# Side-chain preferences of a minibinder against a bacterial aspartic protease

An aspartate in the signature catalytic motif is the most distinctive residue of this site on the target, a bacterial TIGR02281 family clan AA aspartic protease. The rest of the site consists of loops and strands rich in nonpolar residues.

Target sequence: MQVPLTIPIVLRRVAICGPSGVREIDVLVDTGAVYTVIAWDVAKDIGYDPAVSERRMPIITANGVIEAPLIIVEAIHVAELSVRGVDVVCHDIPELAGIEGLLGLSFLRHFRTVIDYPVGILEITTR

The starting binder has 64 residues and meets the target with a helix and a sheet.

Starting sequence: HLTEAEKRQQLYESLFLIGLDLAAELRRNGIPGQYFVVEADGYRVSFVLTVLGDDFLIQIISIN

Folding the sequences together gives this model.
Amino acid sequence: MQVPLTIPIVLRRVAICGPSGVREIDVLVDTGAVYTVIAWDVAKDIGYDPAVSERRMPIITANGVIEAPLIIVEAIHVAELSVRGVDVVCHDIPELAGIEGLLGLSFLRHFRTVIDYPVGILEITTR
Amino acid sequence: HLTEAEKRQQLYESLFLIGLDLAAELRRNGIPGQYFVVEADGYRVSFVLTVLGDDFLIQIISIN
């Protein structure tokens, strides 16, 4: 897939798939994020209950140390690209132009990503 | 005499304070995130810090 490159780097209408539904969200592309992150309400809307998740991981935020829910979403789709069984941290992201997630290395590591500012494109491909 | 759990909690609090300073510096310079290695409370900690508006997120890679 190819899309116009922006600052910050955003992908729109990314599908987050769970057992009870699909949410399409806008995400920051963040090569520095080890885990993909989604807001709590996104996780709830697709059929997870982050409040009772047995899997947790410590994260450190401006509000201190919290034990964030760690879930496995059934799939993430970015245009024609798809990864199943993605580890995702549930954490609310401050209002930033409607962004509800960070697309991190747990998704991106499966693809070739090209960030080409002179041409103005973001390209993500299987090769 | 701190237990292992108390040592880990103290480390997380130290990383929080470090994170406040690092996030402010990255924000001033327009840098959205960076990999760091620090020495804190007798540990060597590697992590990635992401700036999220007025917030930040530290994801720990290793504690040694």

All structures and outcomes below are computed, and none has been checked by experiment. Each variant makes changes to the template, the best binder so far, and is compared with it.

## 1. Binder positions 16, 48 and 56

Phe16→Leu, Val48→Glu and Phe56→Asn are predicted to destabilize the complex severely. In the template, both phenylalanines cover target Ile60, Thr61 and Ala62, while Val48 rests against target Gly32. The variant cannot be placed reliably, but losing aromatic surface and bringing a negative charge near target Asp30 are both plausible costs.

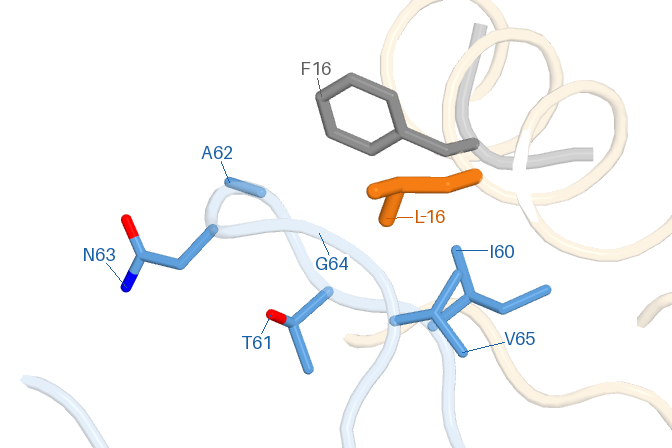
Phe16→Leu is overlaid on the template's pose near target Ile60, Thr61 and Ala62, with the old side chain gray, the new one orange and target residues blue. Each close-up shows one of several predicted models, with close polar atoms joined by dashes; a bond that most other predictions lack is treated as absent in the text.

## 2. Binder positions 16, 54 and 58

Phe16→Gln, Asp54→Trp and Ile58→Asp are expected to reduce affinity greatly. The template's Ile58, in the third strand, lies against target Ile60 and pairs with its backbone, whereas loop residue Asp54 only grazes target Ala62. No dependable binding mode emerges, perhaps partly because burying a carboxylate at the strand pairing is costly.

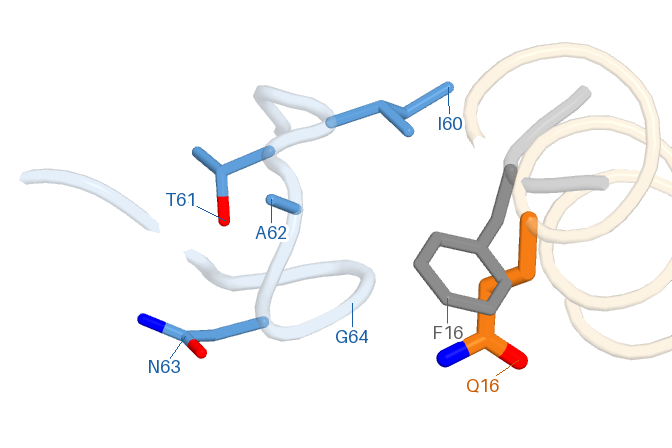
Phe16→Gln is overlaid on the template's pose beside target Ile60, Ala62 and Gly64.

## 3. Binder position 35

Tyr35→Thr is predicted to stabilize the complex, and this variant becomes the template. Neither residue at this first-strand position keeps a consistent contact with the target, and binder Leu52 loses its contact with target Leu102. The contacts do not explain the gain.

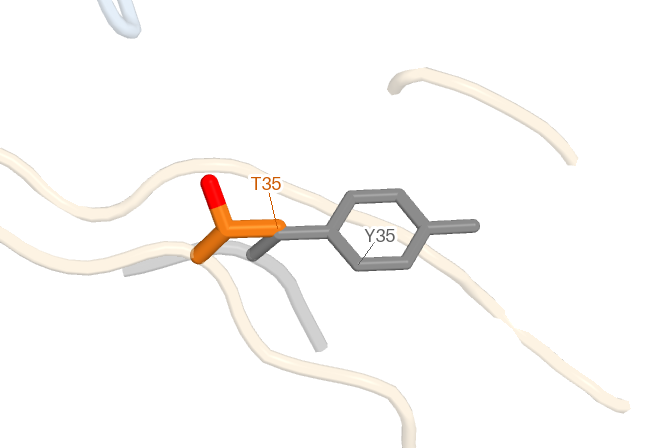
Tyr35→Thr is shown with no target residue close enough to draw.

## 4. Binder position 50

Thr50→Tyr is expected to hurt. Tyrosine preserves this second-strand position's hydrogen bond to target Asp30 and adds packing against target Asp30, Ala33 and Leu102, but binder Gln59 loses contact with target Ala33. The ring may be too bulky here, and the template keeps threonine.

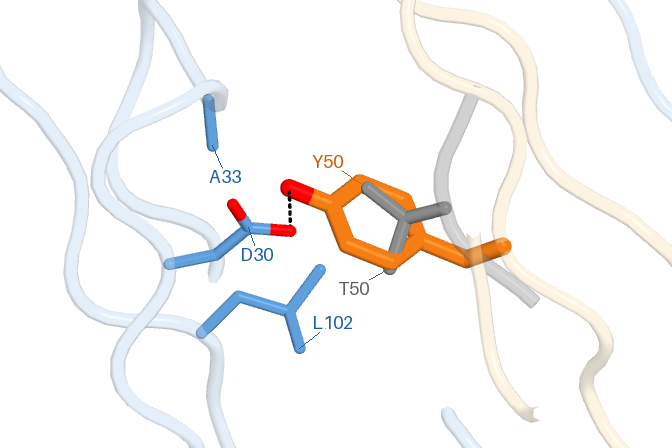
Thr50→Tyr is shown with target Asp30, Ala33 and Leu102.

## 5. Binder positions 16 and 48

Together, Phe16→Arg and Val48→His are expected to enhance affinity greatly, and both are carried forward. On the helix, Arg16 retains the ring's contacts with target Ile60, Ala62 and Gly64 and adds a hydrogen bond to the Ala62 backbone. On the second strand, His48 still meets target Gly32, but also reaches Ala33 and hydrogen-bonds to Asp30.

Elsewhere, binder Tyr12, Leu20 and Thr50 gain contacts with target Ile60, Ala62 and Leu102, respectively, while binder Asp55 loses some packing. Adding hydrogen bonds while keeping the surface covered probably helps, though neither change can be credited alone.

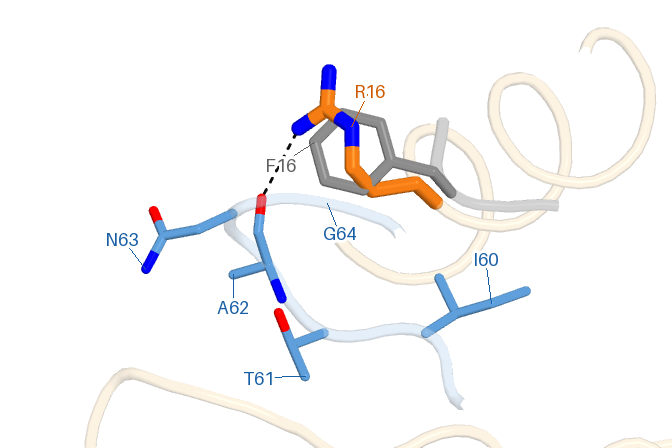
Phe16→Arg is shown with target Ile60, Ala62 and Gly64.

## 6. Binder positions 52 and 55

Strong destabilization is predicted for Leu52→Trp with Asp55→Phe. Position 52 leaves target Ile93 and Pro94 for Pro8, Leu28, Leu96 and Ile99. Binder Phe55 takes over the vacated patch, giving up the hydrogen bond to the target Ala62 backbone, and binder Phe56 separates from target Ile60. The added nonpolar contact apparently cannot repay these losses.

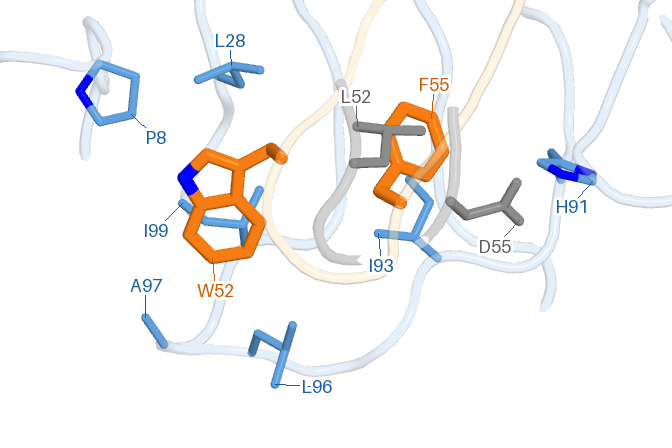
Leu52→Trp and Asp55→Phe are shown with target Pro8, Leu28, Ile93 and Leu96.

## 7. Binder positions 50 and 55

Thr50→Ile and Asp55→His are expected to hurt substantially. Isoleucine lacks the hydroxyl that bonds to target Asp30, while histidine loses the bond to the target Ala62 backbone and only brushes Asn63. Binder Phe56 again leaves target Ile60. The hydrogen bonds may help hold the sheet in place.

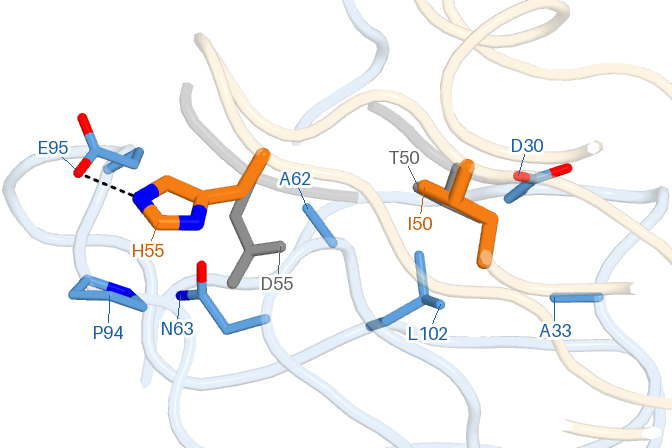
Thr50→Ile and Asp55→His are shown with target Asp30, Ala62, Asn63 and Leu102.

## 8. Binder positions 16, 53 and 57

A large reduction in affinity is expected from Arg16→Trp, Gly53→Asp and Leu57→Arg. In the template, Arg16 bonds to target Ala62, Gly53 skims target Leu96, and Leu57 leans on target Ile59. The variant's placement is uncertain, so a lost hydrogen bond, a strained loop and a charge on nonpolar surface all remain possible causes.

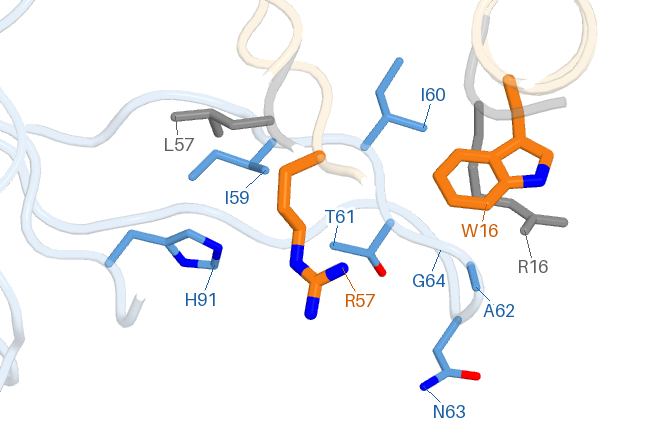
Arg16→Trp and Leu57→Arg are shown with target Ile59, Ile60, Ala62 and His91.

## 9. Binder positions 33, 40 and 48

Gly33→Ser, Ala40→Val and His48→Asn are expected to help, and all three enter the template. Ser33, in the first strand, makes a new hydrogen bond to target Asp30. Asn48 keeps histidine's bond to that aspartate and its contacts with target Gly32 and Ala33, while position 40 still makes no lasting contact. Binder Leu52 loses target Ile93, and the binder's own Ile60 loses target Ile60. Fuller hydrogen bonding around the carboxylate may outweigh those losses, although the changes are not tested separately.

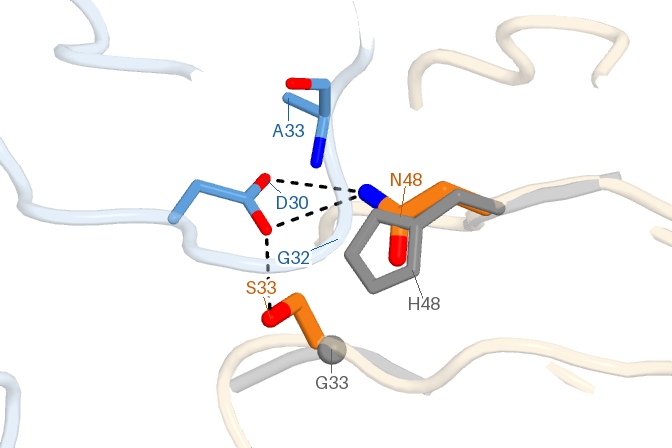
His48→Asn and Gly33→Ser are shown with target Asp30, Gly32 and Ala33.

## 10. Binder position 59

On its own, Gln59→Asp is predicted to destabilize the complex markedly. Glutamine extends from the third strand to touch target Ala33 and hydrogen-bond to the backbone of target Val34 and Tyr35. Aspartate loses these bonds, and binder Asn48 also slips off target Ala33. The shorter side chain probably lacks both the reach and the amide donor that this loop favors.

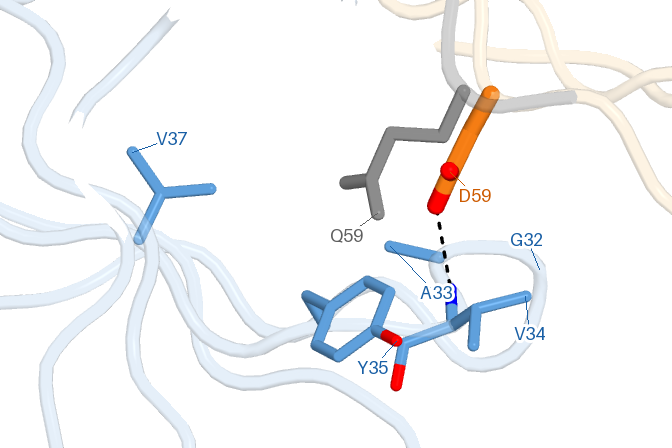
Gln59→Asp is shown with target Ala33, Val34 and Tyr35.

## 11. Binder positions 15 and 50

Leu15→Glu with Thr50→Asn is expected to reduce affinity sharply. Yet helix position 15 still meets target Ile60, and position 50 still bonds to target Asp30 and touches Leu102. The contacts leave the result unexplained, although a charge pressed against isoleucine could carry a desolvation cost.

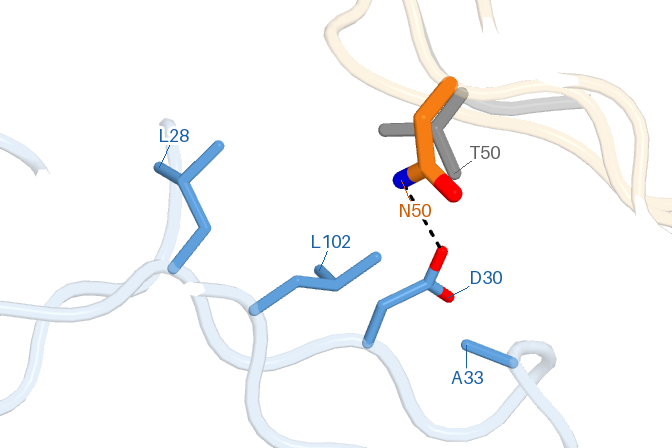
Thr50→Asn is shown with target Leu28, Asp30, Ala33 and Leu102.

## 12. Binder positions 9 and 58

Gln9→Asp and Ile58→Arg are predicted to destabilize the complex severely. The template's Gln9 has no persistent target partner, whereas Ile58 pairs with target Ile60. No trustworthy arrangement is found for the variant. As in variant 2, a charge at position 58 is the likely but unisolated cause.

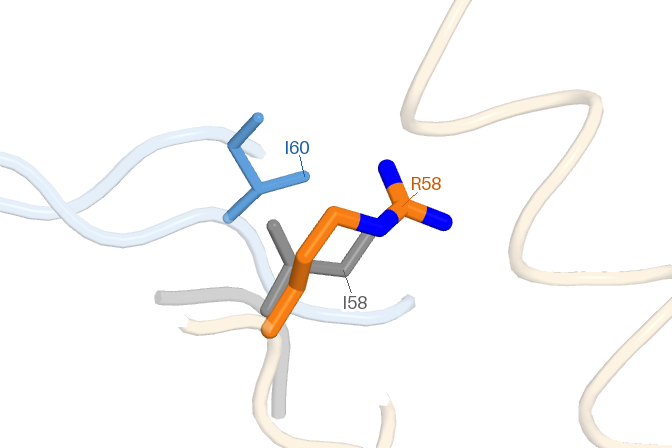
Ile58→Arg is shown with target Ile60.

## 13. Binder position 20

Leu20→Phe is expected to leave affinity essentially unchanged, so the template keeps leucine. Both side chains reach target Ala62 from the helix. Nearby contacts shift, with binder Arg16 packing against target Thr61 in place of Ala62, and binder Ile60 replacing Phe56 against target Ile60. These exchanges appear to balance.

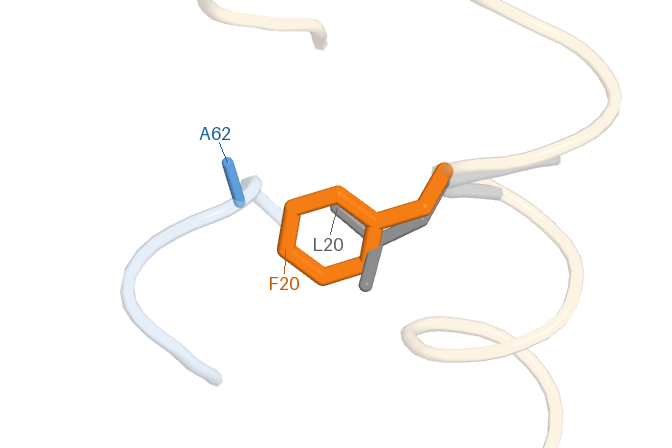
Leu20→Phe is shown with target Ala62.

## 14. Binder positions 57 and 58

Reduced affinity is expected from Leu57→Ile with Ile58→Leu. Leu58 preserves the backbone pairing and packing with target Ile60, but position 57 moves from target Ile59 to His91. Since both changes exchange isomers, side-chain shape seems to matter along this strand.

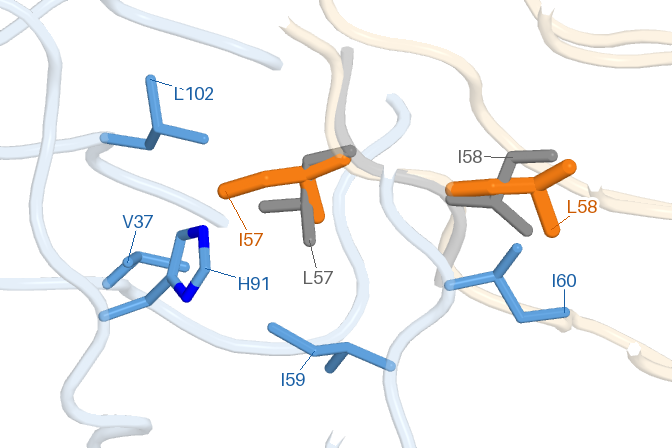
Leu57→Ile and Ile58→Leu are shown with target Ile59, Ile60 and His91.

## 15. Binder positions 12 and 56

Tyr12→Phe and Phe56→Thr are expected to hurt greatly. On the helix, Phe12 keeps target Ile60 and Val65 but loses Pro58. Thr56 trades the ring's packing across target Ile60, Thr61 and Ala62 for a hydrogen bond to the Ala62 backbone. That bond, even with binder Leu52 regaining target Ile93, seems a poor substitute for the lost coverage.

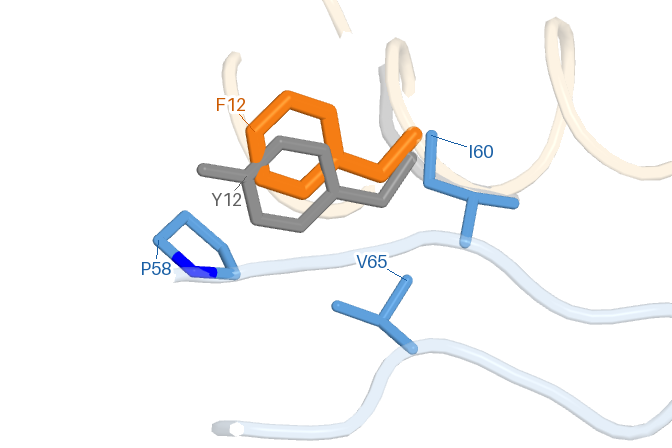
Tyr12→Phe is shown with target Pro58, Ile60 and Val65.

## 16. Binder positions 12 and 57

Tyr12→Val combined with Leu57→Ile is predicted to destabilize the complex. Val12 retains target Ile60 and Val65 but no longer reaches Pro58. Ile57 keeps target Ile59 this time and adds His91, while binder Phe56 loses target Ile60. Thinner packing along the target strand may be responsible.

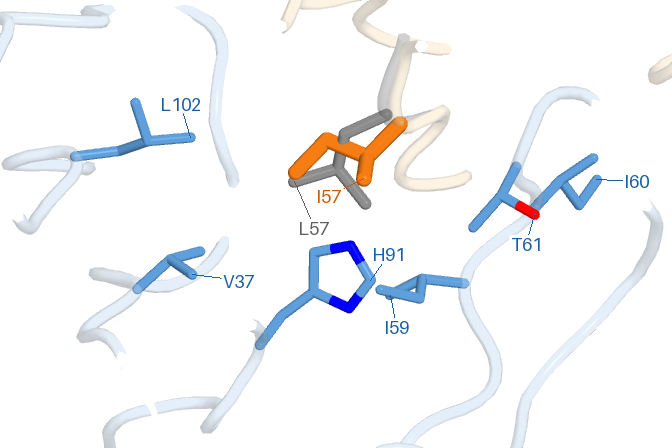
Leu57→Ile is shown with target Ile59, Ile60 and His91.

## What the target favors

Variant 9 is the best design overall and is predicted to form a far more stable complex than the starting binder. It carries Phe16→Arg, Gly33→Ser, Tyr35→Thr, Ala40→Val and Val48→Asn, the last by way of histidine.

Final sequence: HLTEAEKRQQLYESLRLIGLDLAAELRRNGIPSQTFVVEVDGYRVSFNLTVLGDDFLIQIISIN

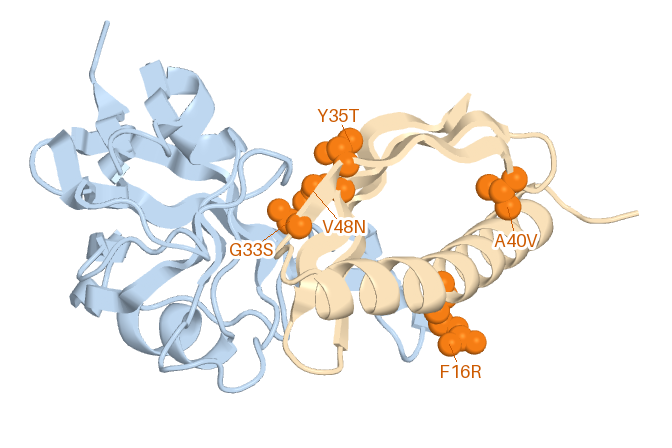
The final complex is shown with the target pale blue, the binder pale orange and side chains that differ from the start as orange spheres.

Along the target segment from Pro58 to Val65, the predictions favor backbone pairing surrounded by well-fitted nonpolar surface. Binder Ile58 provides the pairing, supported by aliphatic Leu15 and Leu57 and aromatic Tyr12 and Phe56. Binder Arg16 and Asp55 add hydrogen bonds to the target Ala62 backbone, and position 20 accepts leucine or phenylalanine.

Around target Asp30, they favor compact, neutral hydrogen-bond donors, namely binder Ser33, Asn48 and Thr50, with the longer amide of Gln59 reaching the adjoining target backbone. Threonine is also preferred to tyrosine at binder position 35, for reasons the contacts do not reveal.

Single changes argue against tyrosine at binder position 50 and aspartate at 59. With less certainty, combined changes argue against charges at 15, 57 and 58, an acid at 48, bulky rings at 52 and 55, and small polar residues at 56.